The target is the AraC effector-binding domain-containing protein from Paenibacillus.

Target sequence: MTVLTDFVQTRICEMDDIALVGFTGEGLEQENALFDQLNARSNEVANKKNDYEYMVIEGNPPTLVVAVEVAENGAVPEGMVSYTIPQGSYVVFSFESRFIGDFWAHVCTPENQAAYKIDLSKPRFEIFTKELQAQKRIEWYIPVR

Starting binder sequence: SKKFKNRYKGSGLFFEIAIRLNAIQAFLNRLEEILDQMDPNDPEVRMLKFILEQIKEEFEELKEEILERMKEIFEKQLEELEEEEEEQ

Co-folded model of the target and the binder:
Amino acid sequence: MTVLTDFVQTRICEMDDIALVGFTGEGLEQENALFDQLNARSNEVANKKNDYEYMVIEGNPPTLVVAVEVAENGAVPEGMVSYTIPQGSYVVFSFESRFIGDFWAHVCTPENQAAYKIDLSKPRFEIFTKELQAQKRIEWYIPVR
Amino acid sequence: SKKFKNRYKGSGLFFEIAIRLNAIQAFLNRLEEILDQMDPNDPEVRMLKFILEQIKEEFEELKEEILERMKEIFEKQLEELEEEEEEQ
Repeated sequence: MTVLTDFVQTRICEMDDIALVGFTGEGLEQENALFDQLNARSNEVANKKNDYEYMVIEGNPPTLVVAVEVAENGAVPEGMVSYTIPQGSYVVFSFESRFIGDFWAHVCTPENQAAYKIDLSKPRFEIFTKELQAQKRIEWYIPVR
Repeated sequence: SKKFKNRYKGSGLFFEIAIRLNAIQAFLNRLEEILDQMDPNDPEVRMLKFILEQIKEEFEELKEEILERMKEIFEKQLEELEEEEEEQ
């Protein structure tokens, strides 16, 4: 009963809490401005765990967090926020970026939301890494029940 | 300066639109299931099923149009990125 196509790879990840420090915005249209702020000020975050960037959508109405991962919650620079992506089970959809429209049309379907037990009451997020950039790939992490 | 060149403008917004449109579709499908469990000979049930069918058809057309427009916007971003890589 799967409706996945050959262009997408799917995996279930059990994840620990992910501690983030960065910027938040109440409207999804603020995405670029939030990344501009992060790019300008991420060097102020002293305890970064890796070189990734995170974009998190959470809440109703949805809001954005654009951030870097830290080893533990601690002092937060002025004007930044801390946020924790909760531990839990996530379905990860991995695909080449040229297929993003097909991802929206054929993977985010009602059938797949039911099949994976996708839980939109919890945050969903994208991780940006040098490895994904080199491969021209996109990965979305979507919480499941 | 943009740290990750493959970060596409509007990626989060477009993802949220797509997943929310499909969640609305799932809700409409659930309403149809509820009506299917009611008395099929009740004229009010038949009326509600007809109305719901019209709503579902119009919503599906709107959803497909929105998704197609989002795909077109994204395809322009891919073309711009490929042009930048060729100029490097």

No laboratory measurement stands behind anything that follows: the structures and the effects on binding alike are computed predictions.

Take the starting design as the first parent, the design each new mutation is compared with. After N22F, in the binder's first helix, how well does this binder bind? Probably about as well as before, according to the prediction. In the parent, the side chain of N22 hydrogen-bonds to the backbone of the target's C108 and packs against C108, T109 and P110. F22 gives up that side-chain bond and lies instead against V107, C108, N112, Q113 and I118, while its own backbone bonds to Q113. A likely reading is that a polar contact has been exchanged for a greasy one of similar worth. The parent stays as it was, with N22.

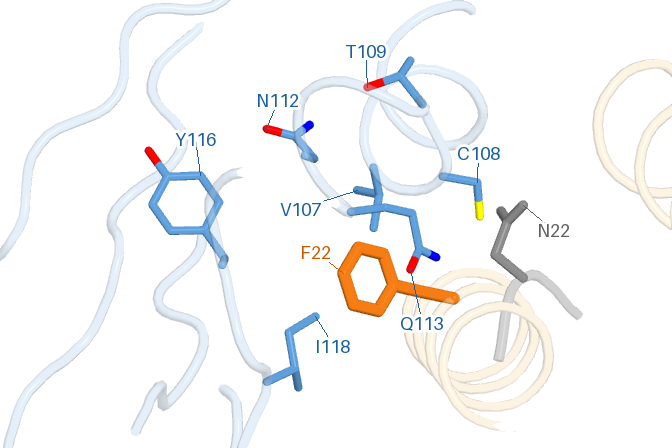
Close-up of N22F, with the old side chain in gray, the new one in orange and the target's V107, C108, T109, N112, Q113, Y116 and I118 in blue. The close-ups each come from a single predicted structure, whose polar contacts are dashed; the discussion ignores those that don't recur across predictions.

Now look at the loop that begins the binder. Is the K3G variant a stronger binder than the parent? No, the two are predicted to be equivalent. K3 uses its side chain to hydrogen-bond to the backbone of the target's D51, and it also packs against E53. Glycine has no side chain to do either, and G3 is left with only faint contact to N39 and E53. Since so much contact disappears at so little predicted cost, the lysine's interactions probably contribute little to binding here. K3 remains in the parent all the same, because the mutation brings no gain.

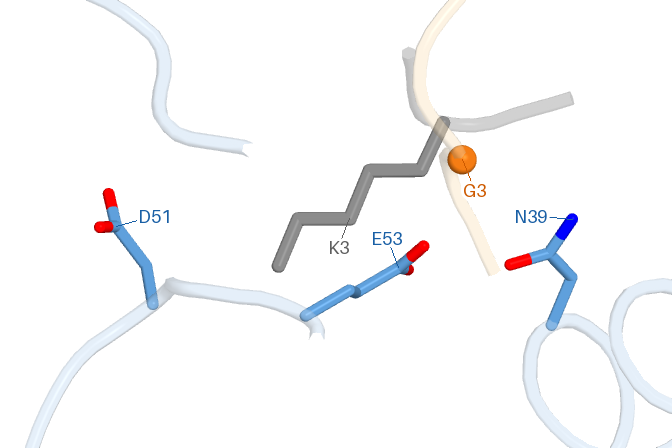
Close-up of K3G, with the target's N39, D51 and E53.

How does the E16A substitution, in the first helix, alter the interaction between the binder and the target? The interaction is predicted to be greatly diminished. E16 does two jobs in the parent: its negative charge forms a salt bridge with the target's positive R124, and the rest of its side chain packs against L28, I57 and P62. A16 is too short and has no charge, so it merely comes near L28 and R124. Losing the charge pairing is the likeliest reason for the drop, though contacts made by Y8 and I19 of the binder disappear as well. The parent keeps E16.

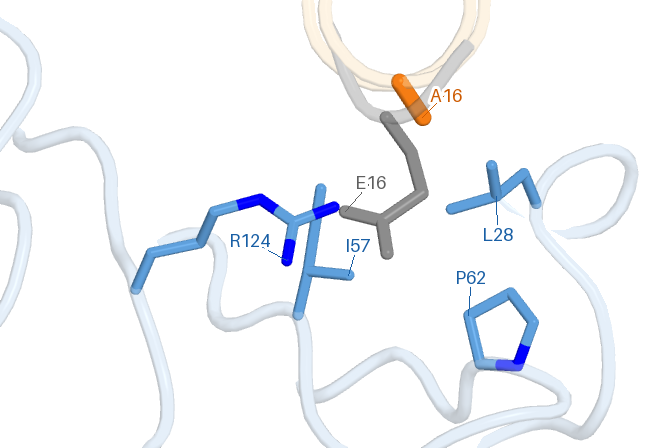
Close-up of E16A, with the target's L28, I57, P62 and R124.

After R7P, back in the opening loop, how well does this binder bind? Probably less well than before, by the model's estimate. R7 hydrogen-bonds through its side chain to the target's N32 and packs against two aromatic residues, F35 and F128. P7 has no lasting contact with the target at all. Nearby, F4 and N6 pick up new contacts, but K3 and K5 lose theirs. The simplest inference is that proline is too small and too nonpolar to replace what the long, polar arginine does. R7 stays in the parent.

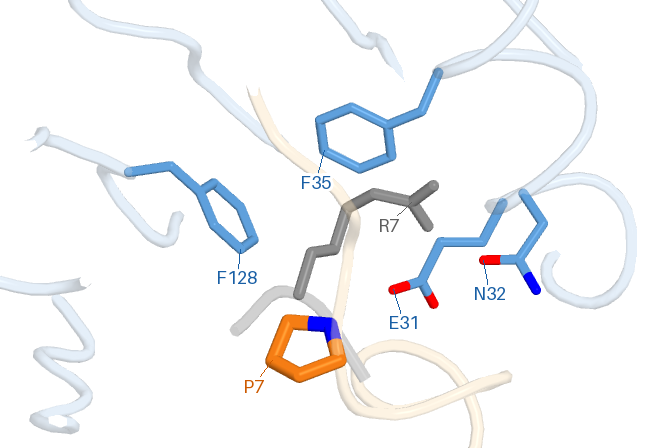
Close-up of R7P, with the target's E31, N32, F35 and F128.

Is the F15K variant, changed in the first helix, a stronger binder than the parent? No, it is predicted to be weaker. F15 packs against the target's F103, C108, R124, W140 and I142, a largely nonpolar group. K15 does find a partner for its charge, forming a salt bridge with E126, and it still touches W140. The other four contacts are gone. One new salt bridge, then, does not appear to make up for placing a charged side chain where a greasy one had been well surrounded. F15 stays, and the parent is still the starting design.

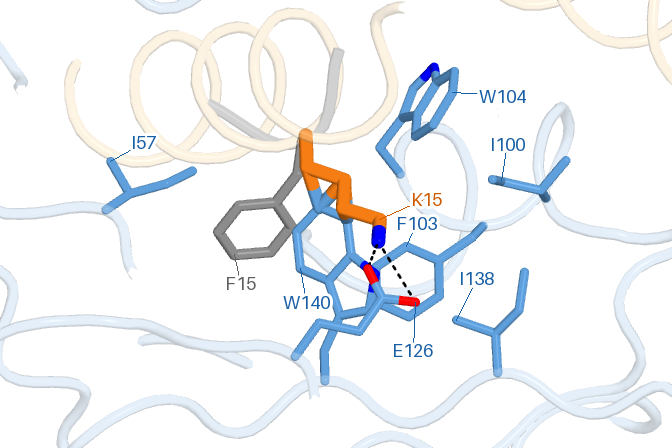
Close-up of F15K, with the target's I57, I100, F103, W104, E126, I138 and W140.

Position 7 can also be given the opposite charge. How does R7E alter the interaction between the binder and the target? The interaction is expected to be diminished. The parent's R7 bonds to N32 and packs against F35 and F128, whereas E7 comes only loosely near Q133. Around it, K3 and K5 lose hydrogen bonds to the target, and N6 no longer packs against Q133. Glutamate is polar, as arginine is, but it is shorter and negative, and it probably cannot recover the arginine's contacts. The parent holds on to R7.

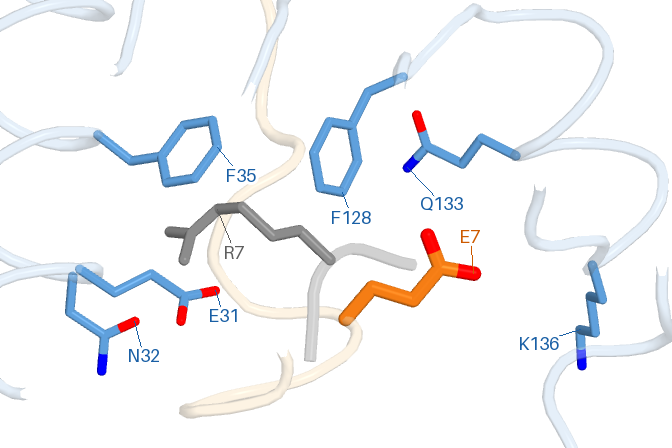
Close-up of R7E, with the target's E31, N32, F35, F128, Q133 and K136.

After S1T, at the very first residue of the binder, how well does this binder bind? Probably about as well as before, the prediction says. In the parent, the backbone of S1 hydrogen-bonds to the target's N39. With T1 that bond is no longer seen, and only a passing contact with N39 remains. Serine and threonine are both small and carry the same hydroxyl group, so a modest effect is no surprise, and the lost bond seems to have been worth little. S1 is retained.

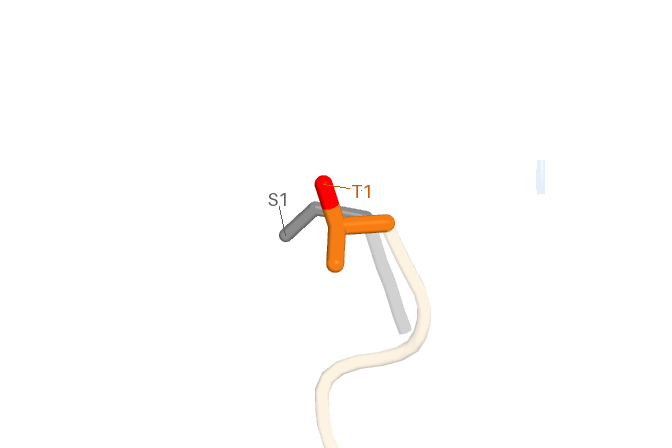
Close-up of S1T, with no target residue near enough to be drawn.

Is the L13F variant, in the first helix, a stronger binder than the parent? No, the model ranks it weaker. Yet the direct contact looks much the same, since both L13 and F13 pack against the target's L28. Elsewhere the binder's R20 even gains a hydrogen bond to the backbone of the target's G59. The contacts therefore do not explain the loss. Phenylalanine is larger than leucine, and the added bulk may fit poorly here, but that is only a guess. L13 stays.

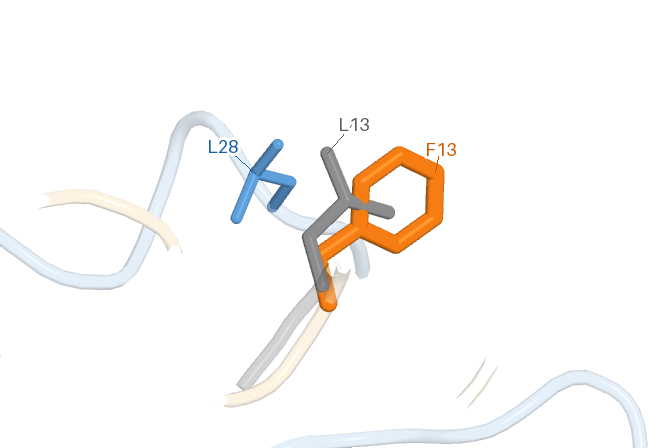
Close-up of L13F, with the target's L28.

Position 15 did poorly with a charge, so consider another nonpolar side chain. How does F15M alter the interaction between the binder and the target? The interaction is predicted to be enhanced. M15 keeps the contacts with F103, W140 and I142, gives up those with C108 and R124, and adds I57 and W104. Methionine is as greasy as the site seems to require, and its flexible chain may settle among these residues more easily than a rigid ring. Other contacts shift too: Y8, K9 and G10 gain some, while A18, I19 and N22 lose some. F15M is carried forward, and the design with M15 becomes the parent.

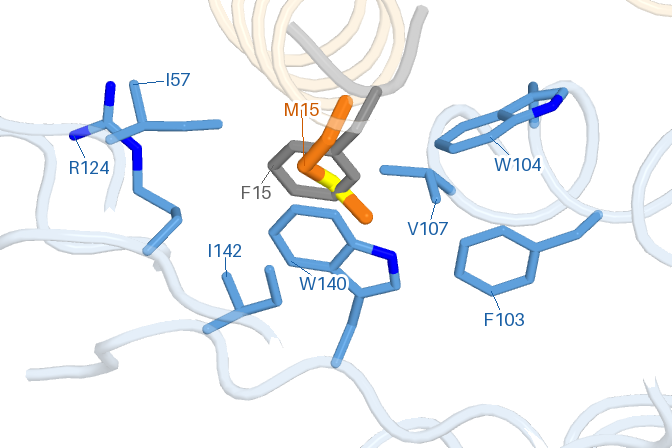
Close-up of F15M, with the target's I57, F103, W104, V107, R124, W140 and I142.

After S11T, near the start of the first helix, how well does this binder bind? Probably less well than before, on the computed ranking. This may seem odd, because the contacts appear to improve. S11 only grazes E31, M55, W104, E126 and W140 of the target, while T11 hydrogen-bonds to E31 through both its backbone and its side chain. The new bonds do not account for the drop. Threonine has one more methyl group than serine, and a plausible reason is that this extra bulk is unwelcome with so many target residues close by. The parent keeps S11, along with M15.

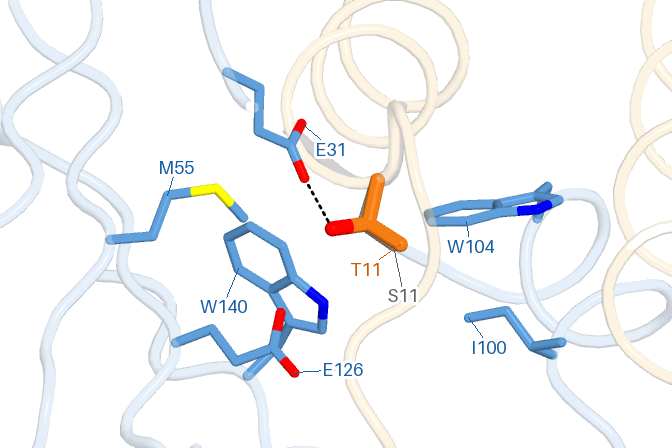
Close-up of S11T, with the target's E31, M55, I100, W104, E126 and W140.

Is the I19L variant, further along the same helix, a stronger binder than the parent? Yes, it is predicted to be stronger. I19 packs against the target's L120, R124 and I142. L19 keeps all three and adds I118. Isoleucine and leucine are equally greasy and equal in size, differing only in where they branch, so the gain probably comes from a shape that reaches one more nonpolar neighbor. The binder's R20 also begins to pack against L120, while K9 and N22 each lose a contact. I19L is carried forward, so the parent now has both M15 and L19.

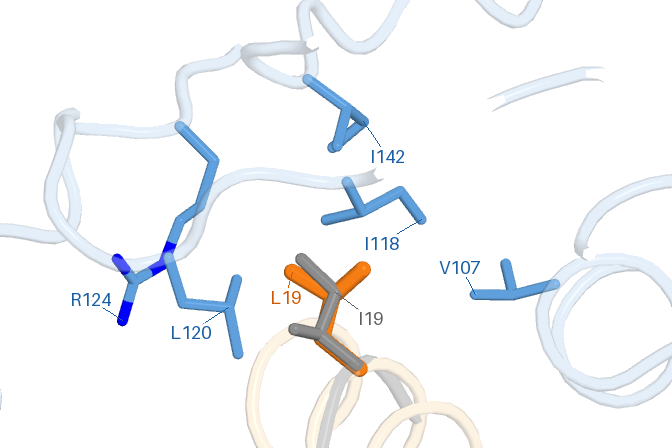
Close-up of I19L, with the target's V107, I118, L120, R124 and I142.

With the parent changed, S11T can be asked about again. How does it alter the interaction between the binder and the target this time? The interaction is predicted to be greatly diminished. S11 now hydrogen-bonds to the target's E31 through its backbone. T11 keeps that bond and also packs against I100, so the residue itself loses nothing. Other parts of the binder do: S1 loses its bond to N39, Y8 its contact with I100, and M15 its contact with I57. The added methyl group may disturb a closely fitted region, which would agree with the earlier result at this position. S11 stays.

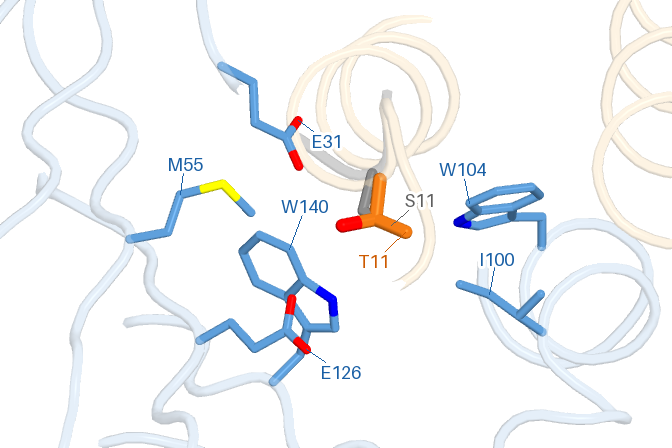
Close-up of S11T in the newer parent, with the target's E31, M55, I100, W104, E126 and W140.

After A18G, in the middle of the first helix, how well does this binder bind? Probably less well than before, as modelled. A18 packs against the target's V107, and G18, with no side chain, only comes near W104 and C108. Some contacts appear elsewhere, including a side-chain hydrogen bond from S11 to E126, but M15 loses F103, L21 loses C108 and F74 loses W104. Glycine also makes helices more flexible, and that may be why contacts along this one rearrange. A18 remains in the parent.

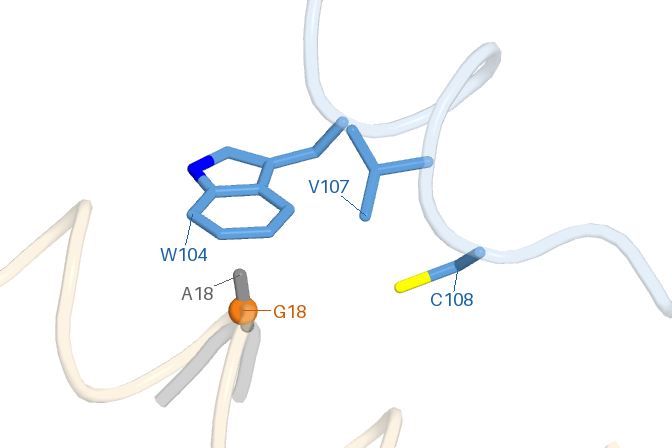
Close-up of A18G, with the target's W104, V107 and C108.

N22F also comes up a second time. Is it a stronger binder than the present parent? No, the prediction again makes them equivalent. N22 now bonds to the target's Q113 through its backbone and packs against the same residue. F22 keeps both contacts and adds V107, C108, N112 and I118. Against that gain, S11 and G12 lose their backbone hydrogen bonds to E31, and M15 no longer packs against I57. The extra greasy contact is probably offset by these losses elsewhere. N22 stays.

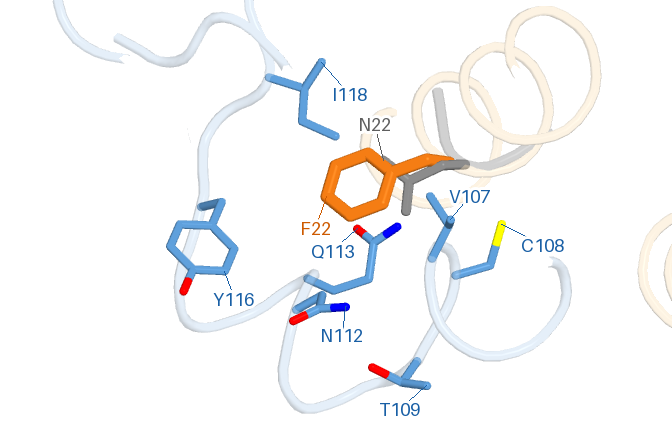
Close-up of N22F in the newer parent, with the target's V107, C108, T109, N112, Q113, Y116 and I118.

How does F14L, in the first helix, alter the interaction between the binder and the target? The interaction is predicted to be greatly diminished. The contacts give little warning of this: F14 and L14 both lie only loosely near the target's W104, and the one other change is a lost backbone hydrogen bond from S11 to E31. So large a drop is not explained by what is seen at the interface. Leucine lacks the aromatic ring of phenylalanine, and that ring may matter, but the contacts cannot show how. F14 is kept.

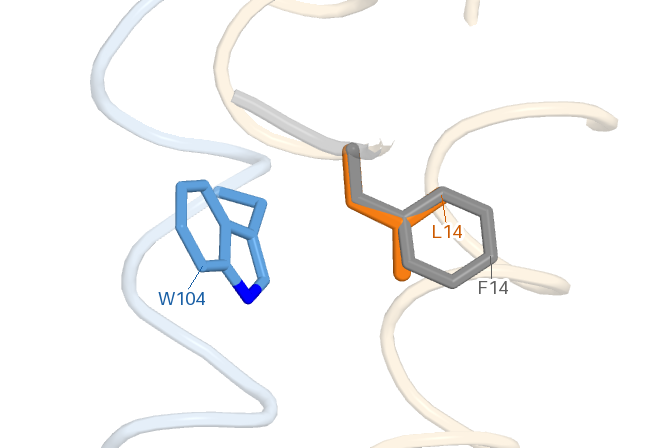
Close-up of F14L, with the target's W104.

After K63R, in the binder's second helix, how well does this binder bind? Probably much less well than before, the computation suggests. Here too the residue itself says little. K63 hardly meets the target's C108, R63 hardly meets W104 and A105, and the positive charge is the same in both. The visible changes are in the first helix, where M15 loses I57 and I142 and A18 loses V107, although A18, L19 and N22 gain other contacts. Arginine's bulkier end group might be what unsettles the fit, but the contacts leave this open. K63 stays.

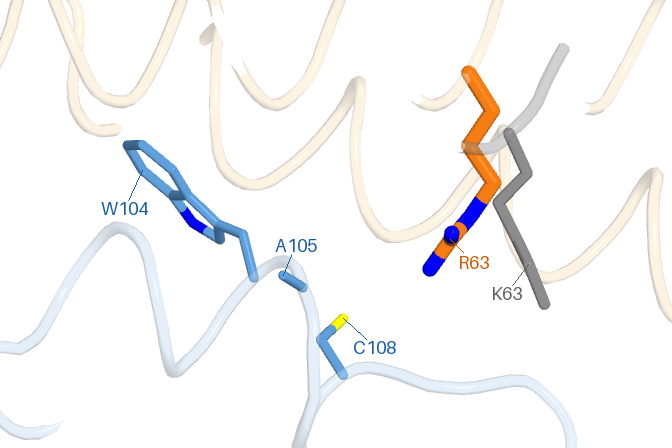
Close-up of K63R, with the target's W104, A105 and C108.

Is the Y8E variant, in the opening loop, a stronger binder than the parent? No, it is predicted to be much weaker. Y8 packs against the target's S97, I100 and I138. E8 loses all three and brings its negative charge close to E126, which is also negative. Repulsion between like charges is a likely reason, together with the loss of an aromatic ring that suited this partly greasy site. M15 also loses its contacts with I57 and W104. Y8 is kept.

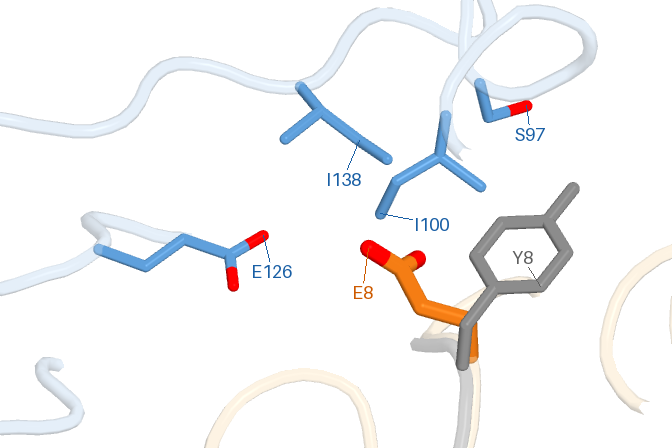
Close-up of Y8E, with the target's S97, I100, E126 and I138.

The best design overall is therefore the parent carrying F15M and I19L, predicted to bind far better than the starting design.

Final binder sequence: SKKFKNRYKGSGLFMEIALRLNAIQAFLNRLEEILDQMDPNDPEVRMLKFILEQIKEEFEELKEEILERMKEIFEKQLEELEEEEEEQ

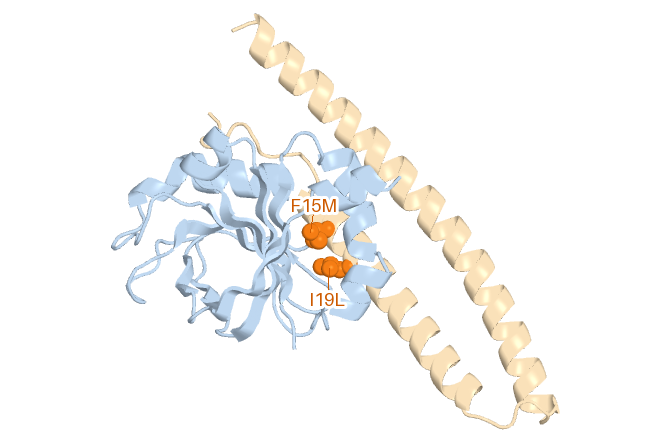
The whole final complex, with the target in pale blue, the binder in pale orange and the side chains that differ from the start as orange spheres.

What, then, does this target want from a binder? The predictions favor a first helix with a greasy face. Position 15 meets I57, F103, W104, W140 and I142, and there methionine ranks above phenylalanine, while lysine ranks below it. Position 19 does better with leucine than isoleucine, against I118, L120, R124 and I142. Among these nonpolar contacts, position 16 calls for a negative side chain to pair with R124, and alanine there is costly.

In the opening loop, the predictions favor arginine at position 7, beside N32, F35 and F128, over either proline or glutamate. They favor tyrosine at position 8, and they warn against a negative charge near E126.

Some positions seem to want little change. Serine at 11 outranks threonine in both parents, and alanine at 18 outranks glycine. Leucine at 13, phenylalanine at 14 and lysine at 63 are also best kept, though the contacts do not say why. Positions 1, 3 and 22 look more forgiving, at least for the mutations tried there. Finally, a new contact is not a gain in itself: T11, K15 and F22 all make new ones, and none of them is predicted to improve binding.